# Designing a minibinder for a Spirochaeta lutea protein

The target is the solute-binding protein family 3/N-terminal domain-containing protein of Spirochaeta lutea.

Target sequence: MMAGSLIMSACSDSETRALDLPVEELIVTRGRFGVIQPHYARIHEEADSSSRVVDLVRRGGVVELIEAAPFETLERGSVDYWYSVAYSIVLPNGSPQSREGWIFGQDLVLFTTRARAQNASAQLGDGVYGHE

Starting binder: MKTLREIREELARELREAESDKEVAEAVLRKMVEILDLDVSEEFIDEVFPLFNILRFSQEQLGRDRLTEEDRKTIEEVLEKFIELIEEEEAAQ

All structures and effects here are computed, and none has been confirmed by experiment.

1. What do D46L and F52Y do together? In the binder's third helix, D46 hydrogen-bonds to target H39 and forms a salt bridge with R58, while F52 rests against target D55 and L56. The pair is predicted to diminish binding greatly. No reliable pose emerges. Leucine cannot make aspartate's polar bonds, but either swap could be responsible.

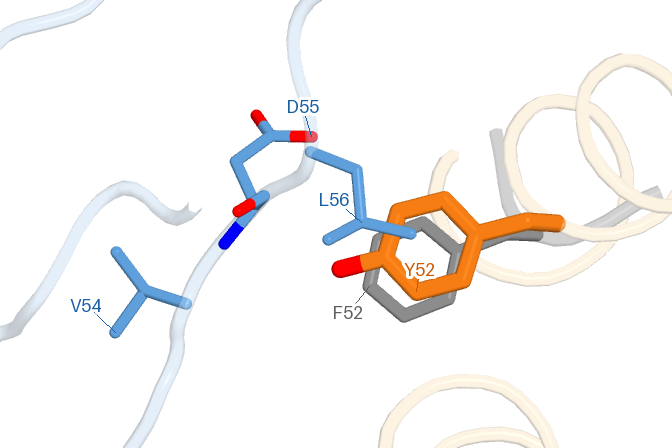
F52Y beside target V54, D55 and L56, with the old side chain gray, the new one orange and target residues blue. Dashes in these pictures mark polar contacts in a single prediction; some don't hold up in repeat predictions, and the text doesn't count them.

2. How does V33N fare? This second-helix valine touches target V53 and makes a backbone hydrogen bond to target R42. Predicted binding is essentially unchanged. Asparagine keeps both contacts and adds a hydrogen bond to R42, which may just offset the loss of a nonpolar side chain.

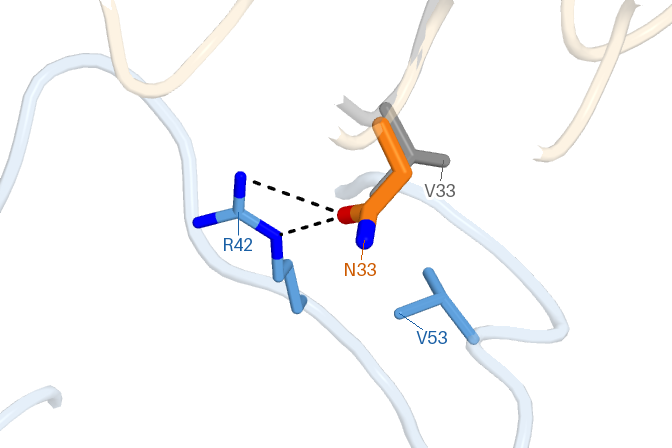
V33N with target R42 and V53.

3. What about D46I, replacing the aspartate that bonds to target H39 and R58? This swap is predicted to diminish binding. The binder's placement becomes uncertain, probably because isoleucine offers neither a charge nor a side-chain hydrogen bond.

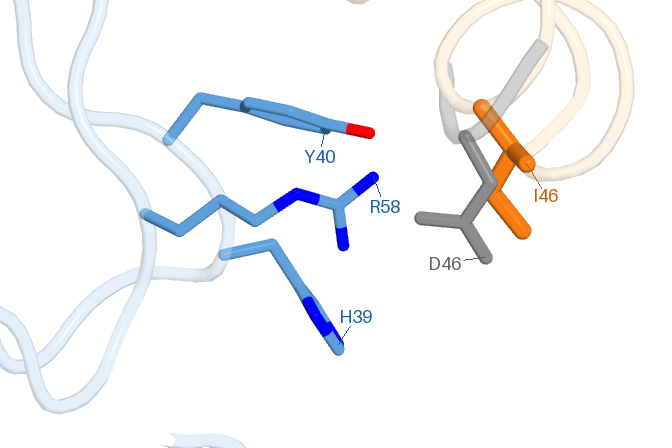
D46I with target H39, Y40 and R58.

4. What follows from E47K with I54K? In the third helix, E47 has no lasting target contact and I54 only grazes target P92. The variant is predicted to boost binding greatly and becomes the running best. Neither lysine holds onto the target, though binder L36 now reaches target R42 and binder F57 reaches target I89. The effect seems indirect, and neither swap can be credited alone.

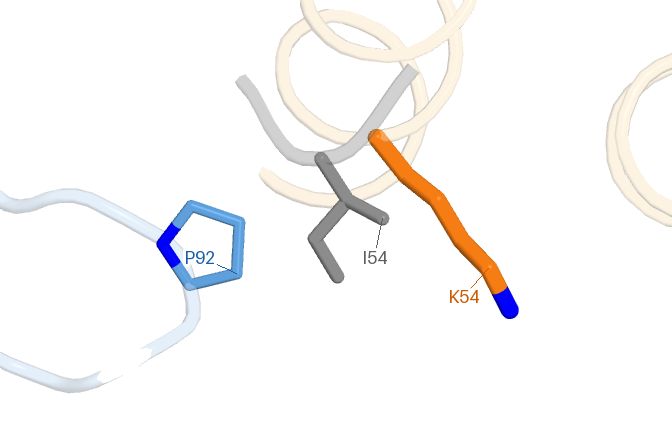
I54K near target P92.

5. Does F57Q make a difference? The binder's ring, late in the third helix, lies against target I89, L91 and P92. Predicted binding holds about level. Glutamine only brushes target V90, L91 and P92, but salt bridges from binder E26 to target R52 and binder D46 to target R58 may compensate.

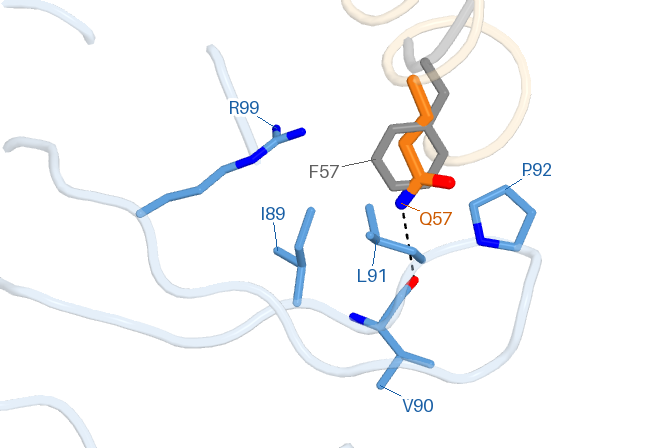
F57Q with target I89, V90, L91, P92 and R99.

6. How does the binder respond to L36Y plus F49V? Second-helix L36 contacts target Y40, R42 and L56, and third-helix F49 contacts target Y40, L56 and R58. Together the swaps are predicted to diminish binding sharply. Tyrosine retains only L56, valine only Y40, and binder R56 loses its salt bridge to target D55. Enlarging one side chain while shrinking the other probably spoils the fit over this patch.

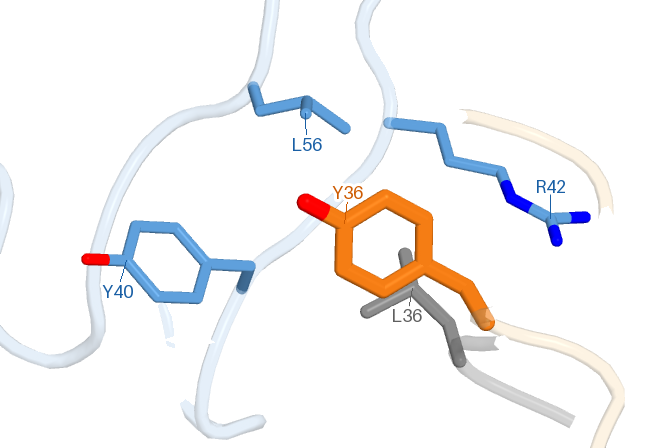
L36Y with target Y40, R42 and L56.

7. What comes of D37E and I45N? Binder D37 forms a salt bridge with target R42, and I45 sits against target H39 and Y40. The variant is predicted to diminish binding greatly. Glutamate keeps the bridge, and asparagine makes a backbone hydrogen bond to Y40 but leaves H39. Binder V33 and L36 also lose contacts with R42. Either the longer acid or the loss of nonpolar packing could be the cause.

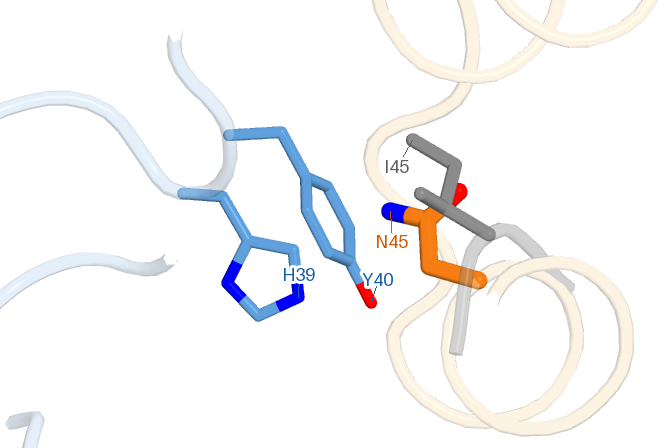
I45N with target H39 and Y40.

8. What if L36F is paired with E42D? Binder L36 touches target Y40, R42 and L56, while binder E42 leans on target H39. A steep drop in binding is predicted. Aspartate still meets H39, but phenylalanine keeps only L56, as tyrosine did. A ring may fit poorly here, though the swap is not tested alone.

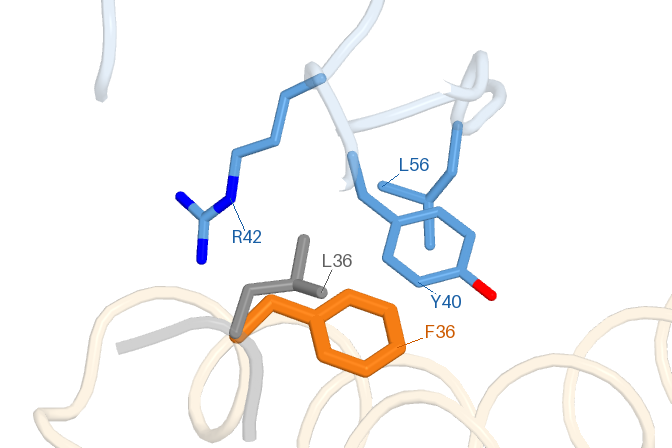
L36F with target Y40, R42 and L56.

9. And F57Y with Q59Y? Binder F57 covers target I89, L91 and P92, whereas Q59, in the fourth helix, has no persistent partner. Binding is predicted to stay much the same. Binder Y57 keeps L91 and P92, and Y59 skims target R52. Giving up I89 appears tolerable in this setting.

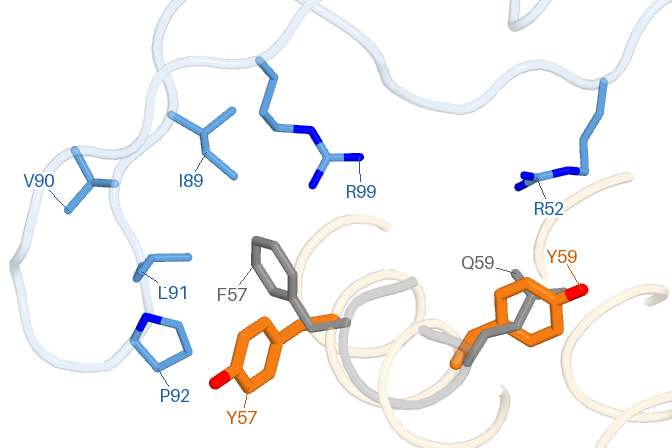
F57Y and Q59Y with target R52, I89, V90, L91, P92 and R99.

10. Where do D46T and N53H lead? In the running best, D46 hydrogen-bonds to target H39 and Y40, and N53 lightly touches target D55. The swaps are predicted to diminish binding severely. No dependable pose remains. Every replacement of D46 has had that result, suggesting a need for its carboxylate, although N53H may contribute.

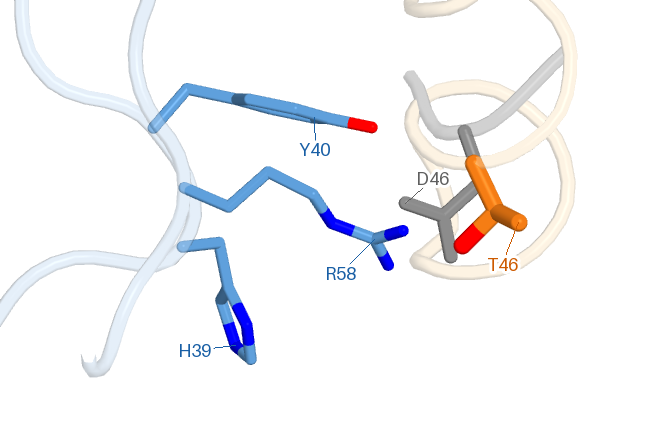
D46T with target H39, Y40 and R58.

11. What does V33N do with the two lysines in place? The binder's valine now packs against target R42 as well as V53, and keeps its backbone bond to R42. This time the swap is predicted to diminish binding greatly. The complex has no trustworthy pose. Perhaps the added packing leaves less tolerance for a polar group, so a swap's effect depends on its background.

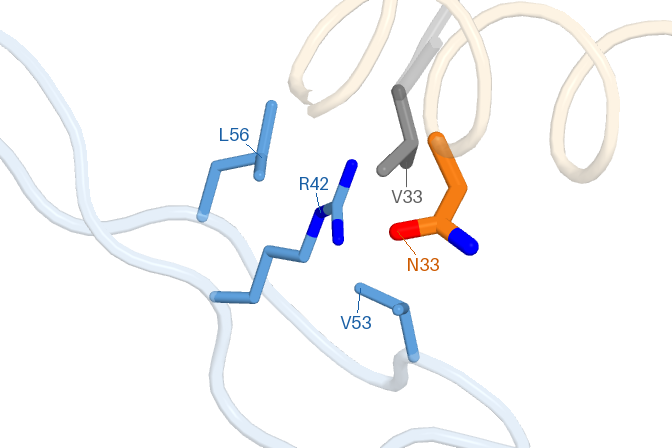
V33N with target R42, V53 and L56.

12. What is the effect of L36A, at the leucine touching target Y40, R42 and L56? Predicted binding falls steeply. The binder finds no clear placement, probably because alanine is too short to fill the space among these residues.

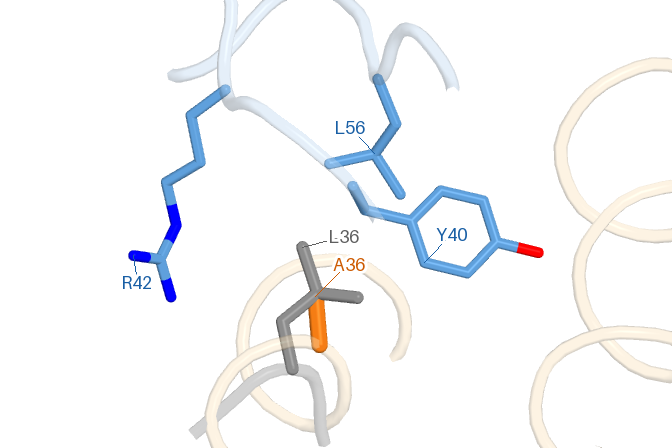
L36A with target Y40, R42 and L56.

13. How do L36K and F57W combine? The binder's leucine meets target Y40, R42 and L56, and its phenylalanine meets target I89, L91 and P92. They are predicted to diminish binding heavily. The pose is unresolved. Lysine would put a positive charge on a largely nonpolar patch beside R42, though tryptophan's bulk could also matter.

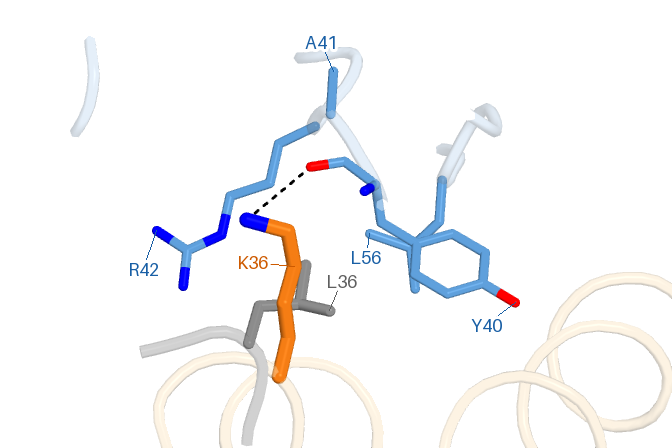
L36K with target Y40, A41, R42 and L56.

14. What happens with D21S, at a second-helix position with no stable target contact? It is predicted to boost binding, and joins the lysines in the running best. Serine makes no lasting contact either, but the pose shifts. Binder L29 settles onto target V54, D55 and L56, while binder V33 and L36 release target R42. The new packing may supply the gain, but the contacts do not explain why serine prompts it.

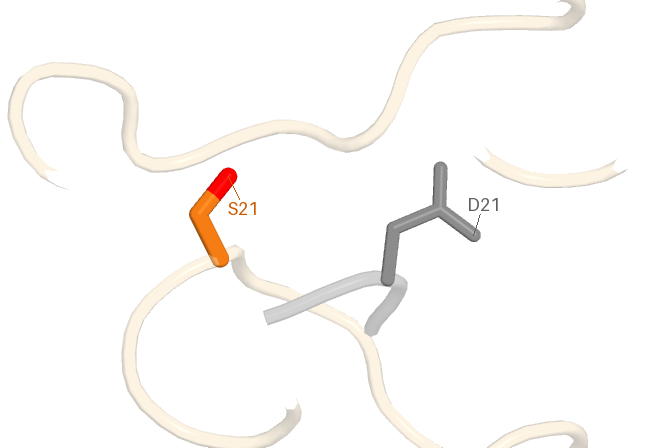
D21S, with the old binder laid onto the new pose and no target residue near enough to draw.

15. What does L29A do to a binder whose leucine lies along target V54, D55 and L56? The swap is predicted to diminish binding greatly. Alanine merely grazes target V53, and the pose moves. The leucine's nonpolar reach probably anchors the second helix against this strand.

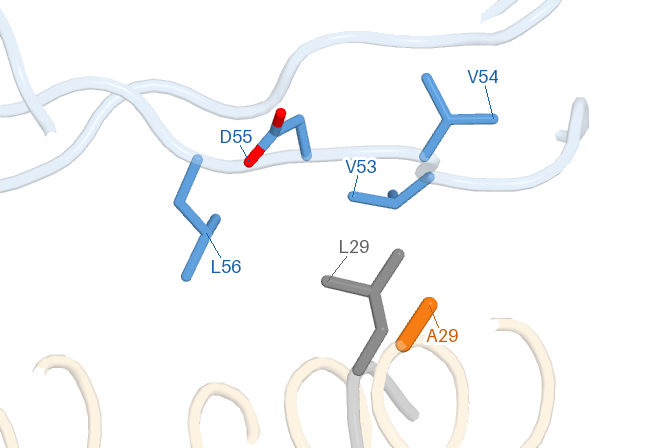
L29A with target V53, V54, D55 and L56.

16. How does V33E with F57Y turn out? Binder V33 now touches only target V53, and F57 contacts target I89, P92 and R99. A large loss of binding is predicted. Glutamate forms a salt bridge with target R42, and tyrosine lies on target L91 and P92. The binder shifts and its L29 leaves the strand, a loss the new bridge apparently cannot offset.

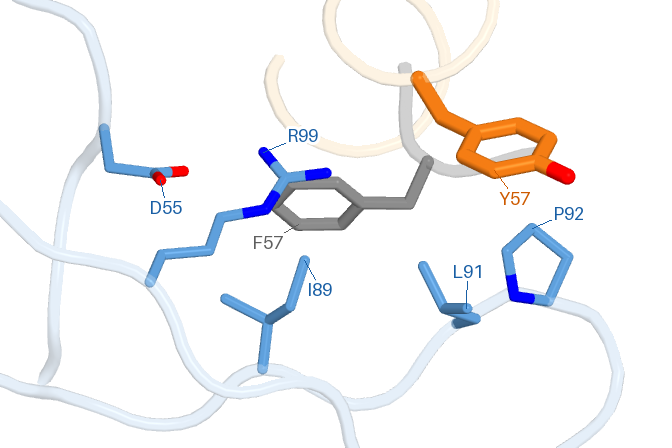
F57Y with target D55, I89, L91, P92 and R99.

17. What about I45S with E60L? Binder I45 rests on target H39 and Y40, while fourth-helix E60 has no regular partner. These swaps are predicted to diminish binding sharply. Serine retains only Y40, and leucine just brushes target Q97 and R99. Binder L29 again loses its packing as the pose moves. Both polar replacements of I45 give up H39, but neither is tested alone.

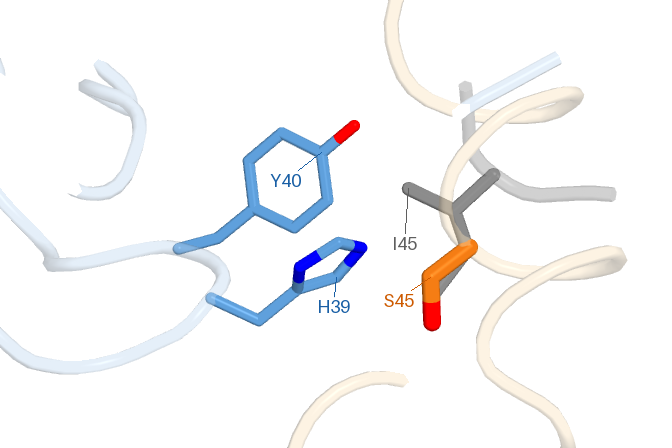
I45S with target H39 and Y40.

18. What does F57Y do by itself, at the ring touching target I89, P92 and R99? It is predicted to diminish binding greatly. Tyrosine moves onto L91 and P92, and binder L29 comes away from its strand, so this swap could suffice to explain variant 16. The hydroxyl, tolerated alongside Q59Y earlier, seems to suit the newer pose poorly.

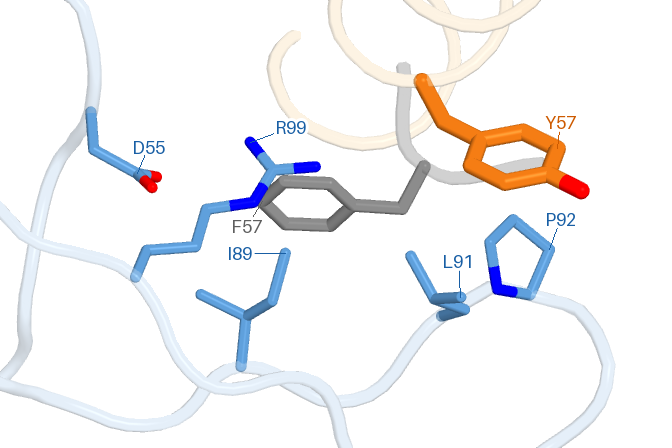
F57Y with target D55, I89, L91, P92 and R99.

19. How does E42A compare? The binder's glutamate touches target H39 and forms a salt bridge with target R59. Predicted binding hardly changes. Alanine gives up the bridge and only skims H39, suggesting that these contacts add little.

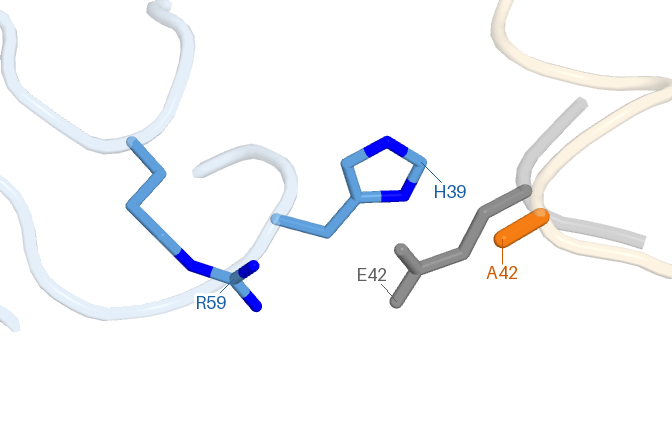
E42A with target H39 and R59.

The best design overall is variant 14, which carries D21S, E47K and I54K and is predicted to bind far better than the starting binder.

Final binder: MKTLREIREELARELREAESSKEVAEAVLRKMVEILDLDVSEEFIDKVFPLFNKLRFSQEQLGRDRLTEEDRKTIEEVLEKFIELIEEEEAAQ

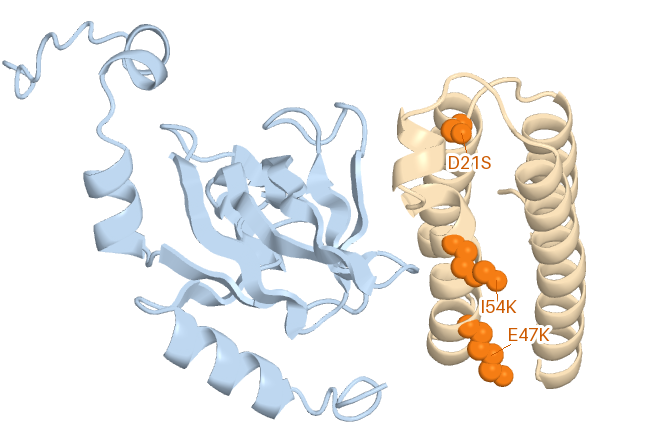
The final complex, with the target pale blue, the binder pale orange and side chains that differ from the start as orange spheres.

The predictions favor nonpolar packing along the target's strands. Binder L29 covers target V54 to L56, and L36 meets target Y40 and L56; alanine is too small at either position. Binder V33 sits on target V53, while I45 and F49 also cover target Y40, though evidence for those last two comes only from paired swaps. In the final pose, binder position 57 prefers phenylalanine to tyrosine against target I89, P92 and R99.

Among polar contacts, the best supported is binder D46 with target H39 and R58. Salt bridges from binder D37 to target R42 and binder R56 to target D55 are present but not tested alone, and binder E42 appears dispensable. The predictions argue against removing the acid at binder position 46, placing rings or charge at 36, or making changes that pull L29 off its strand. They also favor keeping S21, K47 and K54, although none steadily touches the target.